Substitutions in a nanobody directed at an Adlercreutzia ATP-binding domain

The target was an ATP-binding domain-containing protein from Adlercreutzia, possibly a single domain of the full protein.

Target sequence: PVGGLVAVERHGDEPRFVRCRDTAGVLAAVDAAVERWRAAGRRTLGIIAKSDFLAARYAELIGRVHEVALITDETDTYPGGIVVTSVRLAKGLEFDEAVLLDADGHQYATEADRHLLYVAVTRAMHGLTILYRDEPSPFLR

Starting nanobody sequence: QVQLVESGGGLVQAGGSLRLSCAASGSVNVNTDAGWYRQAPGKQRELVAAIDNGDYTIYADSVKGRFTLSRDNAKNTVYLQMNSLKPEDTAVYYCNVDDGGVYWGQGTQVTVSS

Predicted complex (target, then binder):
């Protein structure tokens, strides 16, 4: 089938697409997602970055306001609550809610990146928020 | 063997500008993941700005709109342009590069007087 990964591969609520012009905007959107997650009484929220590098940096910034756990190669116990991870390390995990960071076309441009997006968008059981700065990746349509 | 060397720090009045440089040598390549951290006396080291290998940048809220990270692959150098400096920006600034191995510079002092 032809079409966006989100439209074809999702079960559950429609994804929320949020435009974030800069890092401050991304952090504000994460704050909003945390508030929705908490209000819904969910157990887990996954905040997913494309790479291990970006996940670590976002975990540091988000961690200034929220209690978060960063998933690394050395993680052997996956906590509840707010988790920050890369797409690579999110494989095999499921979250009640998820936020996909930086889902722009220039970030997810190759066929390998299409597969990464498929992994990322299938991590959320109930709700998915997709953040982008300029234009969402065409693979999400 | 010093692989990352920061420079450009100094004493500047509030409202002023400085440009920090982080020159990489040997096999360390700045066309990878790089960033700037800072540490004020008695505080933990904190992220200021980072850039990934695709030129995607992120910035701490405290420096939004005032600092700009860039790099010059031909000179194997990462820069931090710091404008509208405030006394709370006073810190030792460290360059960080992750090219498969994690490298840190020794730091450059920035002091902003009121």
């Amino acid at each position: 089938p032809v079409g966006g990964l989100v439209a074809v591969e999702r079960h559950g609520d429609e994804p929320r697409f949020v435009r974030c012009r800069d890092t401050a905007g991304v952090l504000a959107a994460v704050d909003a997602a945390v508030e929705r997650w908490r209000a819904a009484g969910r157990r887990t929220l996954g905040i997913i970055a494309k790479s291990d590098f970006l996940a670590a940096r976002y975990a540091e910034l988000i961690g200034r306001v929220h209690e978060v756990a960063l998933i690394t190669d050395e993680t052997d116990t996956y906590p509840g609550g707010i988790v920050v991870t890369s797409v690579r390390l999110a494989k095999g995990l499921e979250f009640d809610e998820a936020v996909l960071l930086d889902a722009d076309g220039h970030q997810y441009a190759t066929e390998a990146d299409r597969h990464l997006l498929y992994v990322a968008v299938t991590r959320a059981m109930h709700g998915l928020t997709i953040l982008y700065r300029d234009e969402p990746s065409p693979f999400l349509r | 063997q010093v692989q990352l060397v920061e420079s450009g720090g100094g004493l500047v009045q509030a409202g002023g500008s400085l440009r920090l440089s982080c020159a990489a040598s040997g096999s360390v390549n700045v066309n990878t993941d790089a960033g700037w951290y800072r540490q004020a006396p008695g505080k933990q080291r904190e992220l200021v700005a980072a850039i990934d290998n695709g030129d995607y940048t992120i910035y701490a809220d405290s420096v939004k709109g005032r600092f700009t990270l860039s790099r010059d692959n031909a000179k194997n150098t990462v820069y931090l342009q710091m404008n509208s400096l405030k006394p709370e920006d006073t810190a030792v600034y460290y360059c960080n590069v992750d090219d498969g191995g994690v490298y840190w510079g020794q730091g450059t002092q920035v002091t902003v007087s009121s």

The site on the target comprised the helical residues Thr23, Ala24, Leu27, Phe53, Leu54, Arg57, Tyr58, Glu60, Leu61 and Arg64, and the loop residues Asp22, Asp102, Asp104, His106, Gln107 and Arg133. Numbering runs sequentially along each chain, without an antibody scheme. All structures and binding outcomes were computed, and none was checked by experiment. Each substitution was made in the best nanobody so far, called the working design.

Design 1. Tyr56Ser replaced a CDR2 tyrosine that hydrogen-bonded to target Asp102 and Arg133 and lay against both, as well as Gln107. The variant was predicted to show a large loss in affinity relative to the starting design. It could not be placed reliably on the target, probably because serine was too short to span the same loop residues.

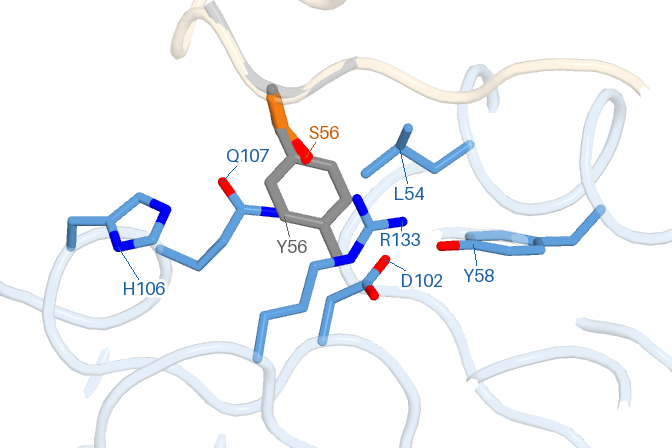
Tyr56Ser laid onto the earlier pose near target Asp102, Gln107 and Arg133, with the old side chain gray, the new one orange and target residues blue. Each close-up shows one of several predicted models, with close polar atoms joined by dashes; some don't hold up in repeat predictions, and the text doesn't count them.

Design 2. Val102Asp changed a CDR3 residue of the binder that had no steady contact with the target. This variant outperformed the starting design in predicted binding and became the working design. The aspartate made no steady contact either, and binder Ala50 lost its contact with target Arg57, so the contacts did not explain the gain.

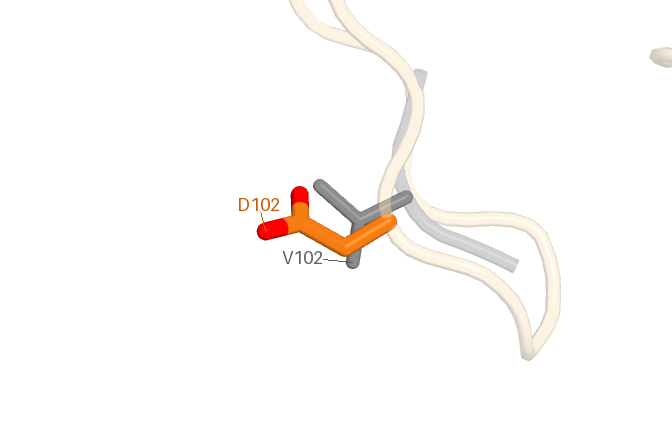
Val102Asp in the binder, with no target residue close enough to be drawn.

Design 3. Tyr59Trp enlarged a CDR2 residue whose backbone hydrogen-bonded to target Thr23. The modelled association seemed to deteriorate. The backbone bond survived, but binder Lys64 no longer rested against target Ala24, suggesting that the larger ring disturbed its surroundings.

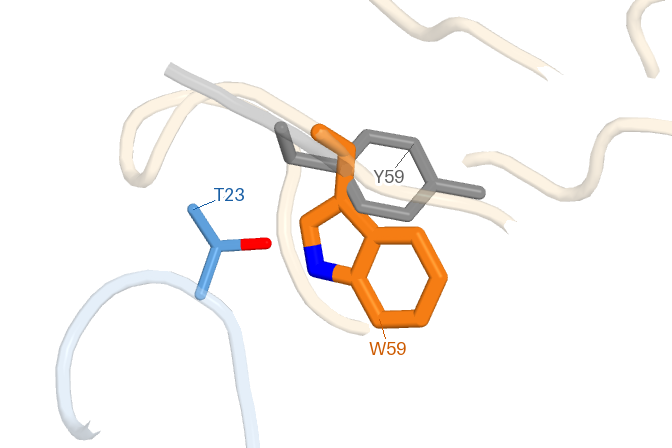
Tyr59Trp beside target Thr23.

Design 4. Thr57Leu altered a CDR2 residue that formed a backbone hydrogen bond to target Arg133. Predicted recognition of the target was far poorer, and no dependable binding pose emerged. Since the original contact used the backbone, the hydrophobic leucine may have acted indirectly, by unsettling CDR2.

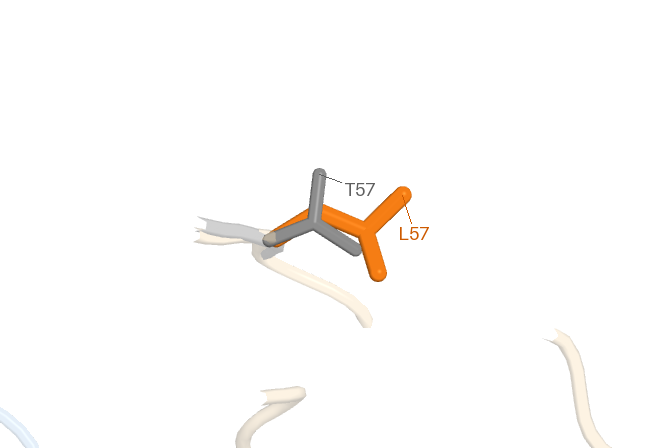
Thr57Leu, with no target residue close enough to be drawn.

Design 5. Ala34Gly removed the methyl group from a CDR1 residue that only grazed target Phe53. The result was an improvement in predicted binding, and the working design now carried Val102Asp + Ala34Gly. Glycine remained at the fringe of Phe53, while binder Ala50 regained contact with target Arg57. The extra room or backbone freedom may have let neighbouring residues settle against the helix.

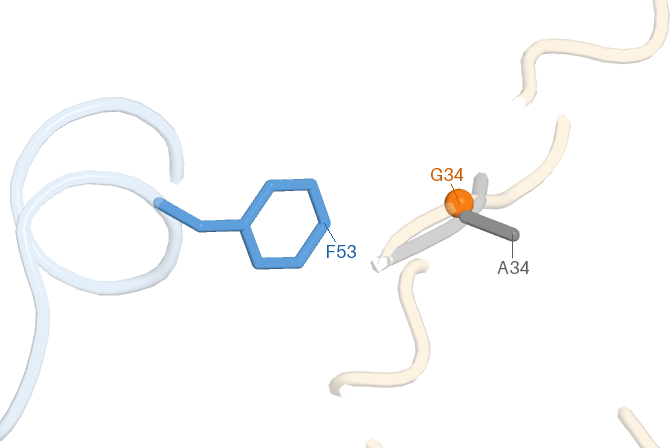
Ala34Gly beside target Phe53.

Design 6. Asp33Tyr put an aromatic ring in place of a CDR1 aspartate that lay against target Phe53. It produced much weaker computed binding, with no well-defined position on the target. Although aromatic rings often pair well, there was probably too little room for tyrosine here.

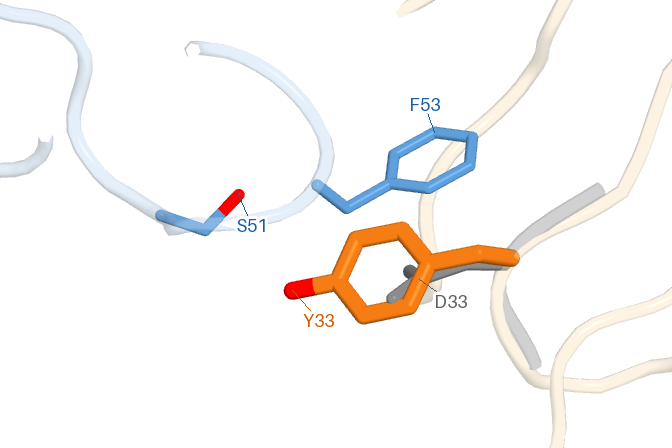
Asp33Tyr laid onto the earlier pose, near target Ser51 and Phe53.

Design 7. Ile58Leu moved the branch point of a CDR2 side chain that rested on target Arg57 and Tyr58. The variant was predicted to have about the same affinity as the working design and was not retained. Leucine kept the Tyr58 contact and exchanged Arg57 for Leu54, apparently an even trade between hydrophobic side chains of equal size.

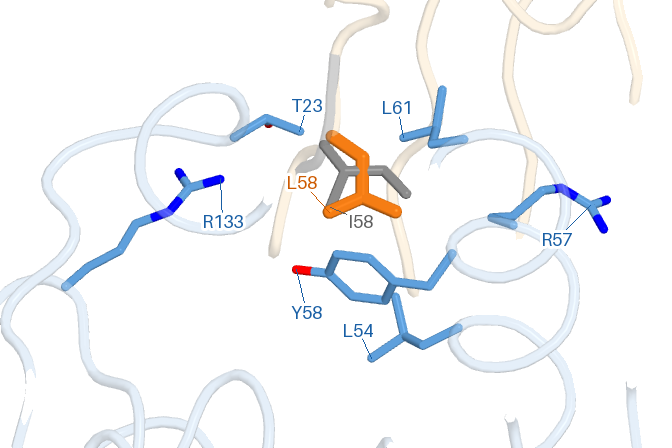
Ile58Leu among target Thr23, Leu54, Arg57, Tyr58 and Leu61.

Design 8. Gly34Ile placed a branched side chain where the glycine had been skirting target Phe53. This binder fell far short of the working design in predicted binding. Isoleucine also made only marginal contact with Phe53, so its bulk added little to the interface and may have strained the binder's own packing.

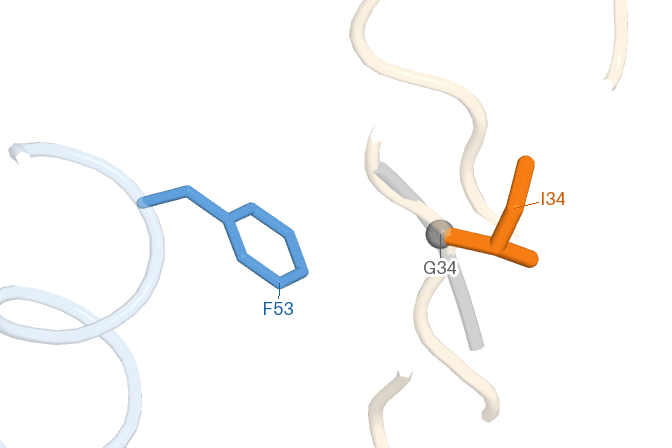
Gly34Ile beside target Phe53.

Design 9. Ile51Leu changed a CDR2 residue that just brushed target Phe53. The modelled association appeared to weaken. Leucine brushed Phe53 in the same way, leaving the decline unexplained by the contacts.

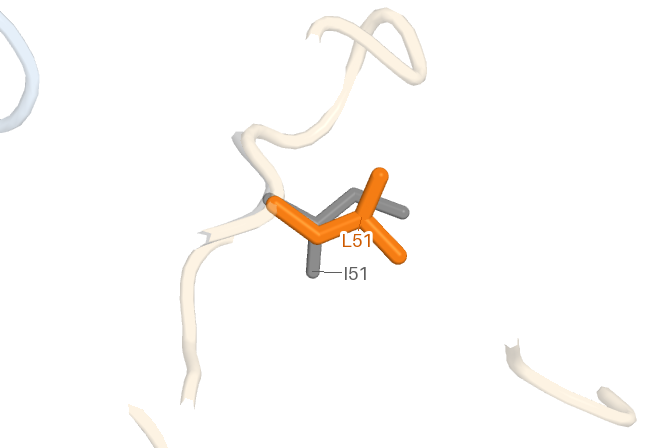
Ile51Leu, with no target residue close enough to be drawn.

Design 10. Gly34Trp introduced the largest side chain at the CDR1 position bordering target Phe53. Predicted recognition was much poorer, and the binder's placement became uncertain. Glycine had surpassed alanine, whereas isoleucine and tryptophan both fared badly, which suggested that this position had little space to spare.

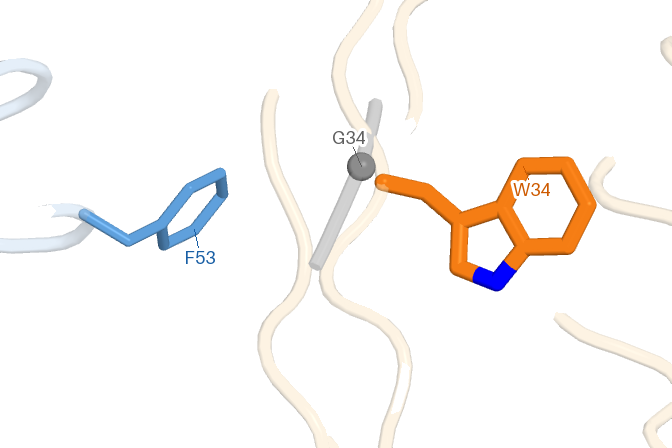
Gly34Trp beside target Phe53.

Design 11. Thr57Glu added a negative charge to the residue whose backbone bonded to target Arg133. There was essentially no shift in predicted binding, and threonine was kept. Glutamate preserved the backbone bond without forming a salt bridge. Set beside the leucine result, this suggested that the position tolerated polar side chains better than a hydrophobic one.

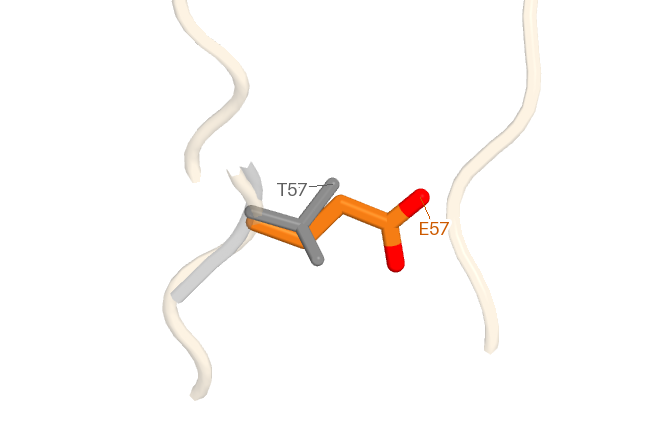
Thr57Glu, with no target residue close enough to be drawn.

Design 12. Tyr59Arg put a flexible, charged side chain on the residue whose backbone bonded to target Thr23. It gave weaker computed binding, although that bond again persisted. Neither tryptophan nor arginine matched tyrosine, whose ring may have supported the local structure in a way the target contacts did not reveal.

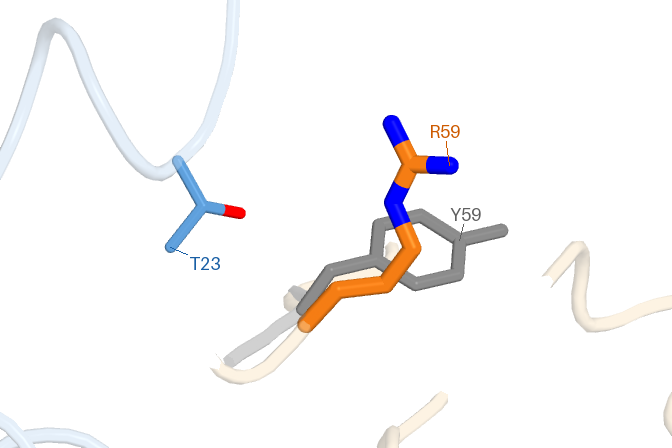
Tyr59Arg beside target Thr23.

Design 13. Ile58Asn made polar the side chain lying against target Arg57 and Tyr58. A large loss in affinity was predicted, and no pose could be assigned with confidence. Because leucine had been tolerated, the likely requirement was a hydrophobic surface to cover the tyrosine ring and its neighbours.

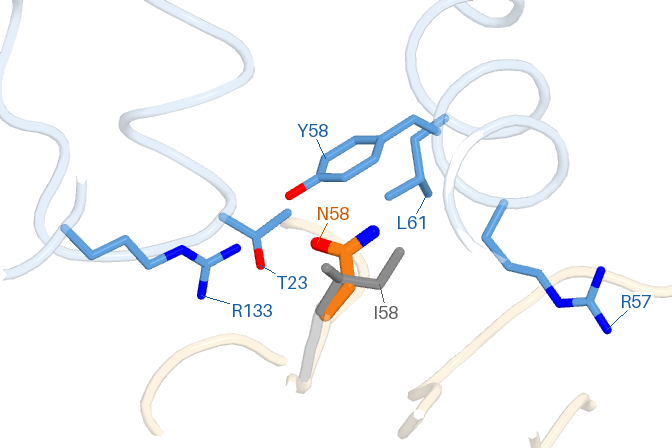
Ile58Asn laid onto the earlier pose, near target Thr23, Arg57, Tyr58 and Leu61.

Design 14. Tyr56Ser, now on the Val102Asp + Ala34Gly background, again removed the ring that engaged target Asp102, Gln107 and Arg133. The variant greatly underperformed the working design in predicted binding. Serine hydrogen-bonded to target Gln107, and the pose shifted. Binder Asp52 gained a hydrogen bond to target Ser51 and binder Ile58 reached target Leu54, but binder Asp61 came close to the like-charged target Asp22. Binder Glu46, Leu47 and Thr57 lost their links to target Arg64, Leu61 and Arg133, respectively. A long side chain at position 56 thus seemed to steady the whole interface.

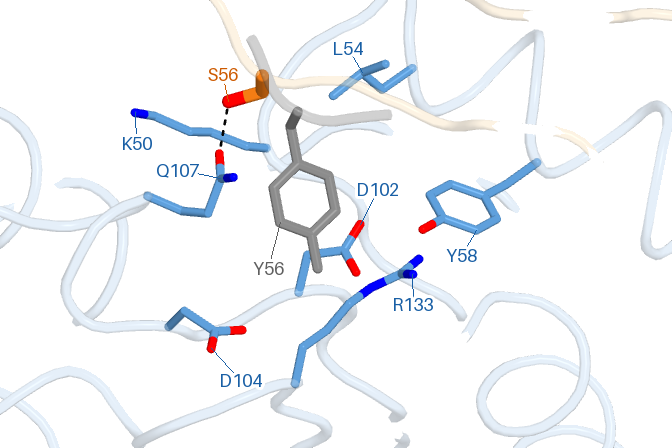
Tyr56Ser near target Leu54, Asp102, Asp104, Gln107 and Arg133.

Design 15. Asp102Glu lengthened the binder's CDR3 aspartate, which had no steady target contact. The modelled association seemed to hold, and aspartate was retained. Glutamate just reached target Arg57, probably too marginally for the opposite charges to confer an advantage.

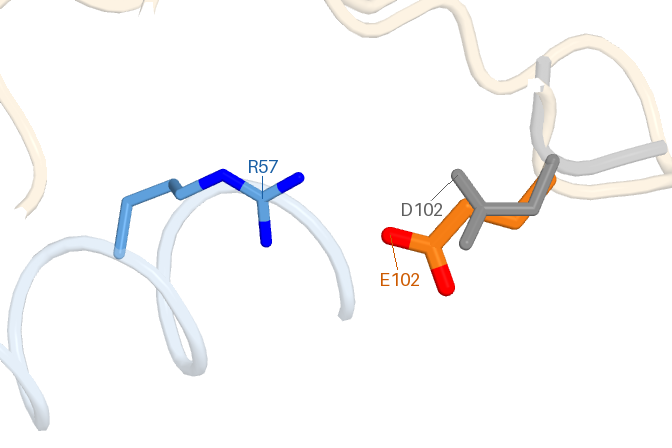
Binder Asp102Glu near target Arg57.

Design 16. Tyr56Arg exchanged the tyrosine bonded to target Asp102 and Arg133 for a long, positively charged side chain. Predicted recognition was better, and the substitution was kept. Arginine formed salt bridges with target Asp102 and Asp104 and lay against Leu54, Asp102, Gln107 and Arg133, while binder Ile58 gained contact with target Thr23. Unlike serine, it preserved tyrosine's reach. Its pairing with the acidic loop apparently outweighed both the nearby positive charge of target Arg133 and the loss of binder Thr57's backbone bond to that residue.

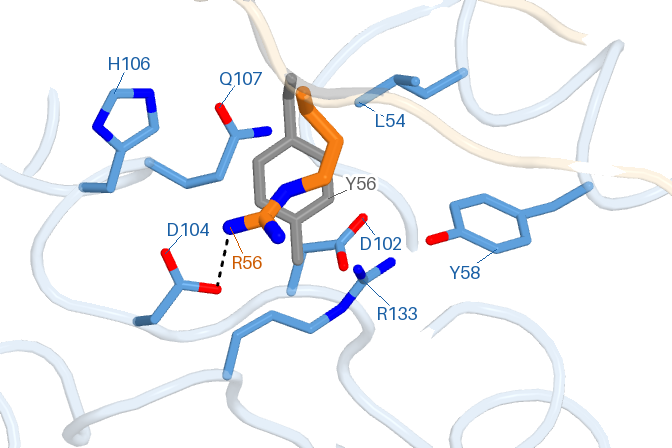
Tyr56Arg among target Leu54, Asp102, Asp104, Gln107 and Arg133.

The best design overall carried Ala34Gly + Tyr56Arg + Val102Asp. It was predicted to bind far better than the starting nanobody, with a confidently modelled interface.

Final sequence: QVQLVESGGGLVQAGGSLRLSCAASGSVNVNTDGGWYRQAPGKQRELVAAIDNGDRTIYADSVKGRFTLSRDNAKNTVYLQMNSLKPEDTAVYYCNVDDGGDYWGQGTQVTVSS

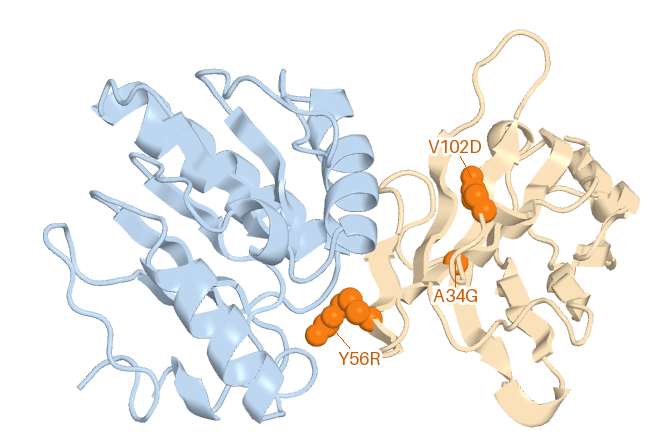
The final complex, with the target pale blue, the binder pale orange and the side chains that differ from the start shown as orange spheres.

For this target, the predictions favored a long side chain at binder position 56, preferably arginine to meet target Asp102 and Asp104, and a hydrophobic isoleucine or leucine at 58 against target Tyr58. Near target Phe53, they favored aspartate over tyrosine at binder position 33, glycine at 34 and isoleucine at 51. Tyrosine was preferred at 59, whose backbone bonded to target Thr23, as were polar threonine or glutamate at 57 and an acidic residue at 102, outside the main interface. Binder residues that were never varied completed the modelled contact: Tyr37, Glu46, Leu47 and Asn96 along the helix bearing target Arg57, Glu60 and Arg64, and Ala50 and Asp52 against target Phe53. The changes the predictions most disfavored were bulk at 33 or 34, a short side chain at 56, leucine at 57 and a polar residue at 58.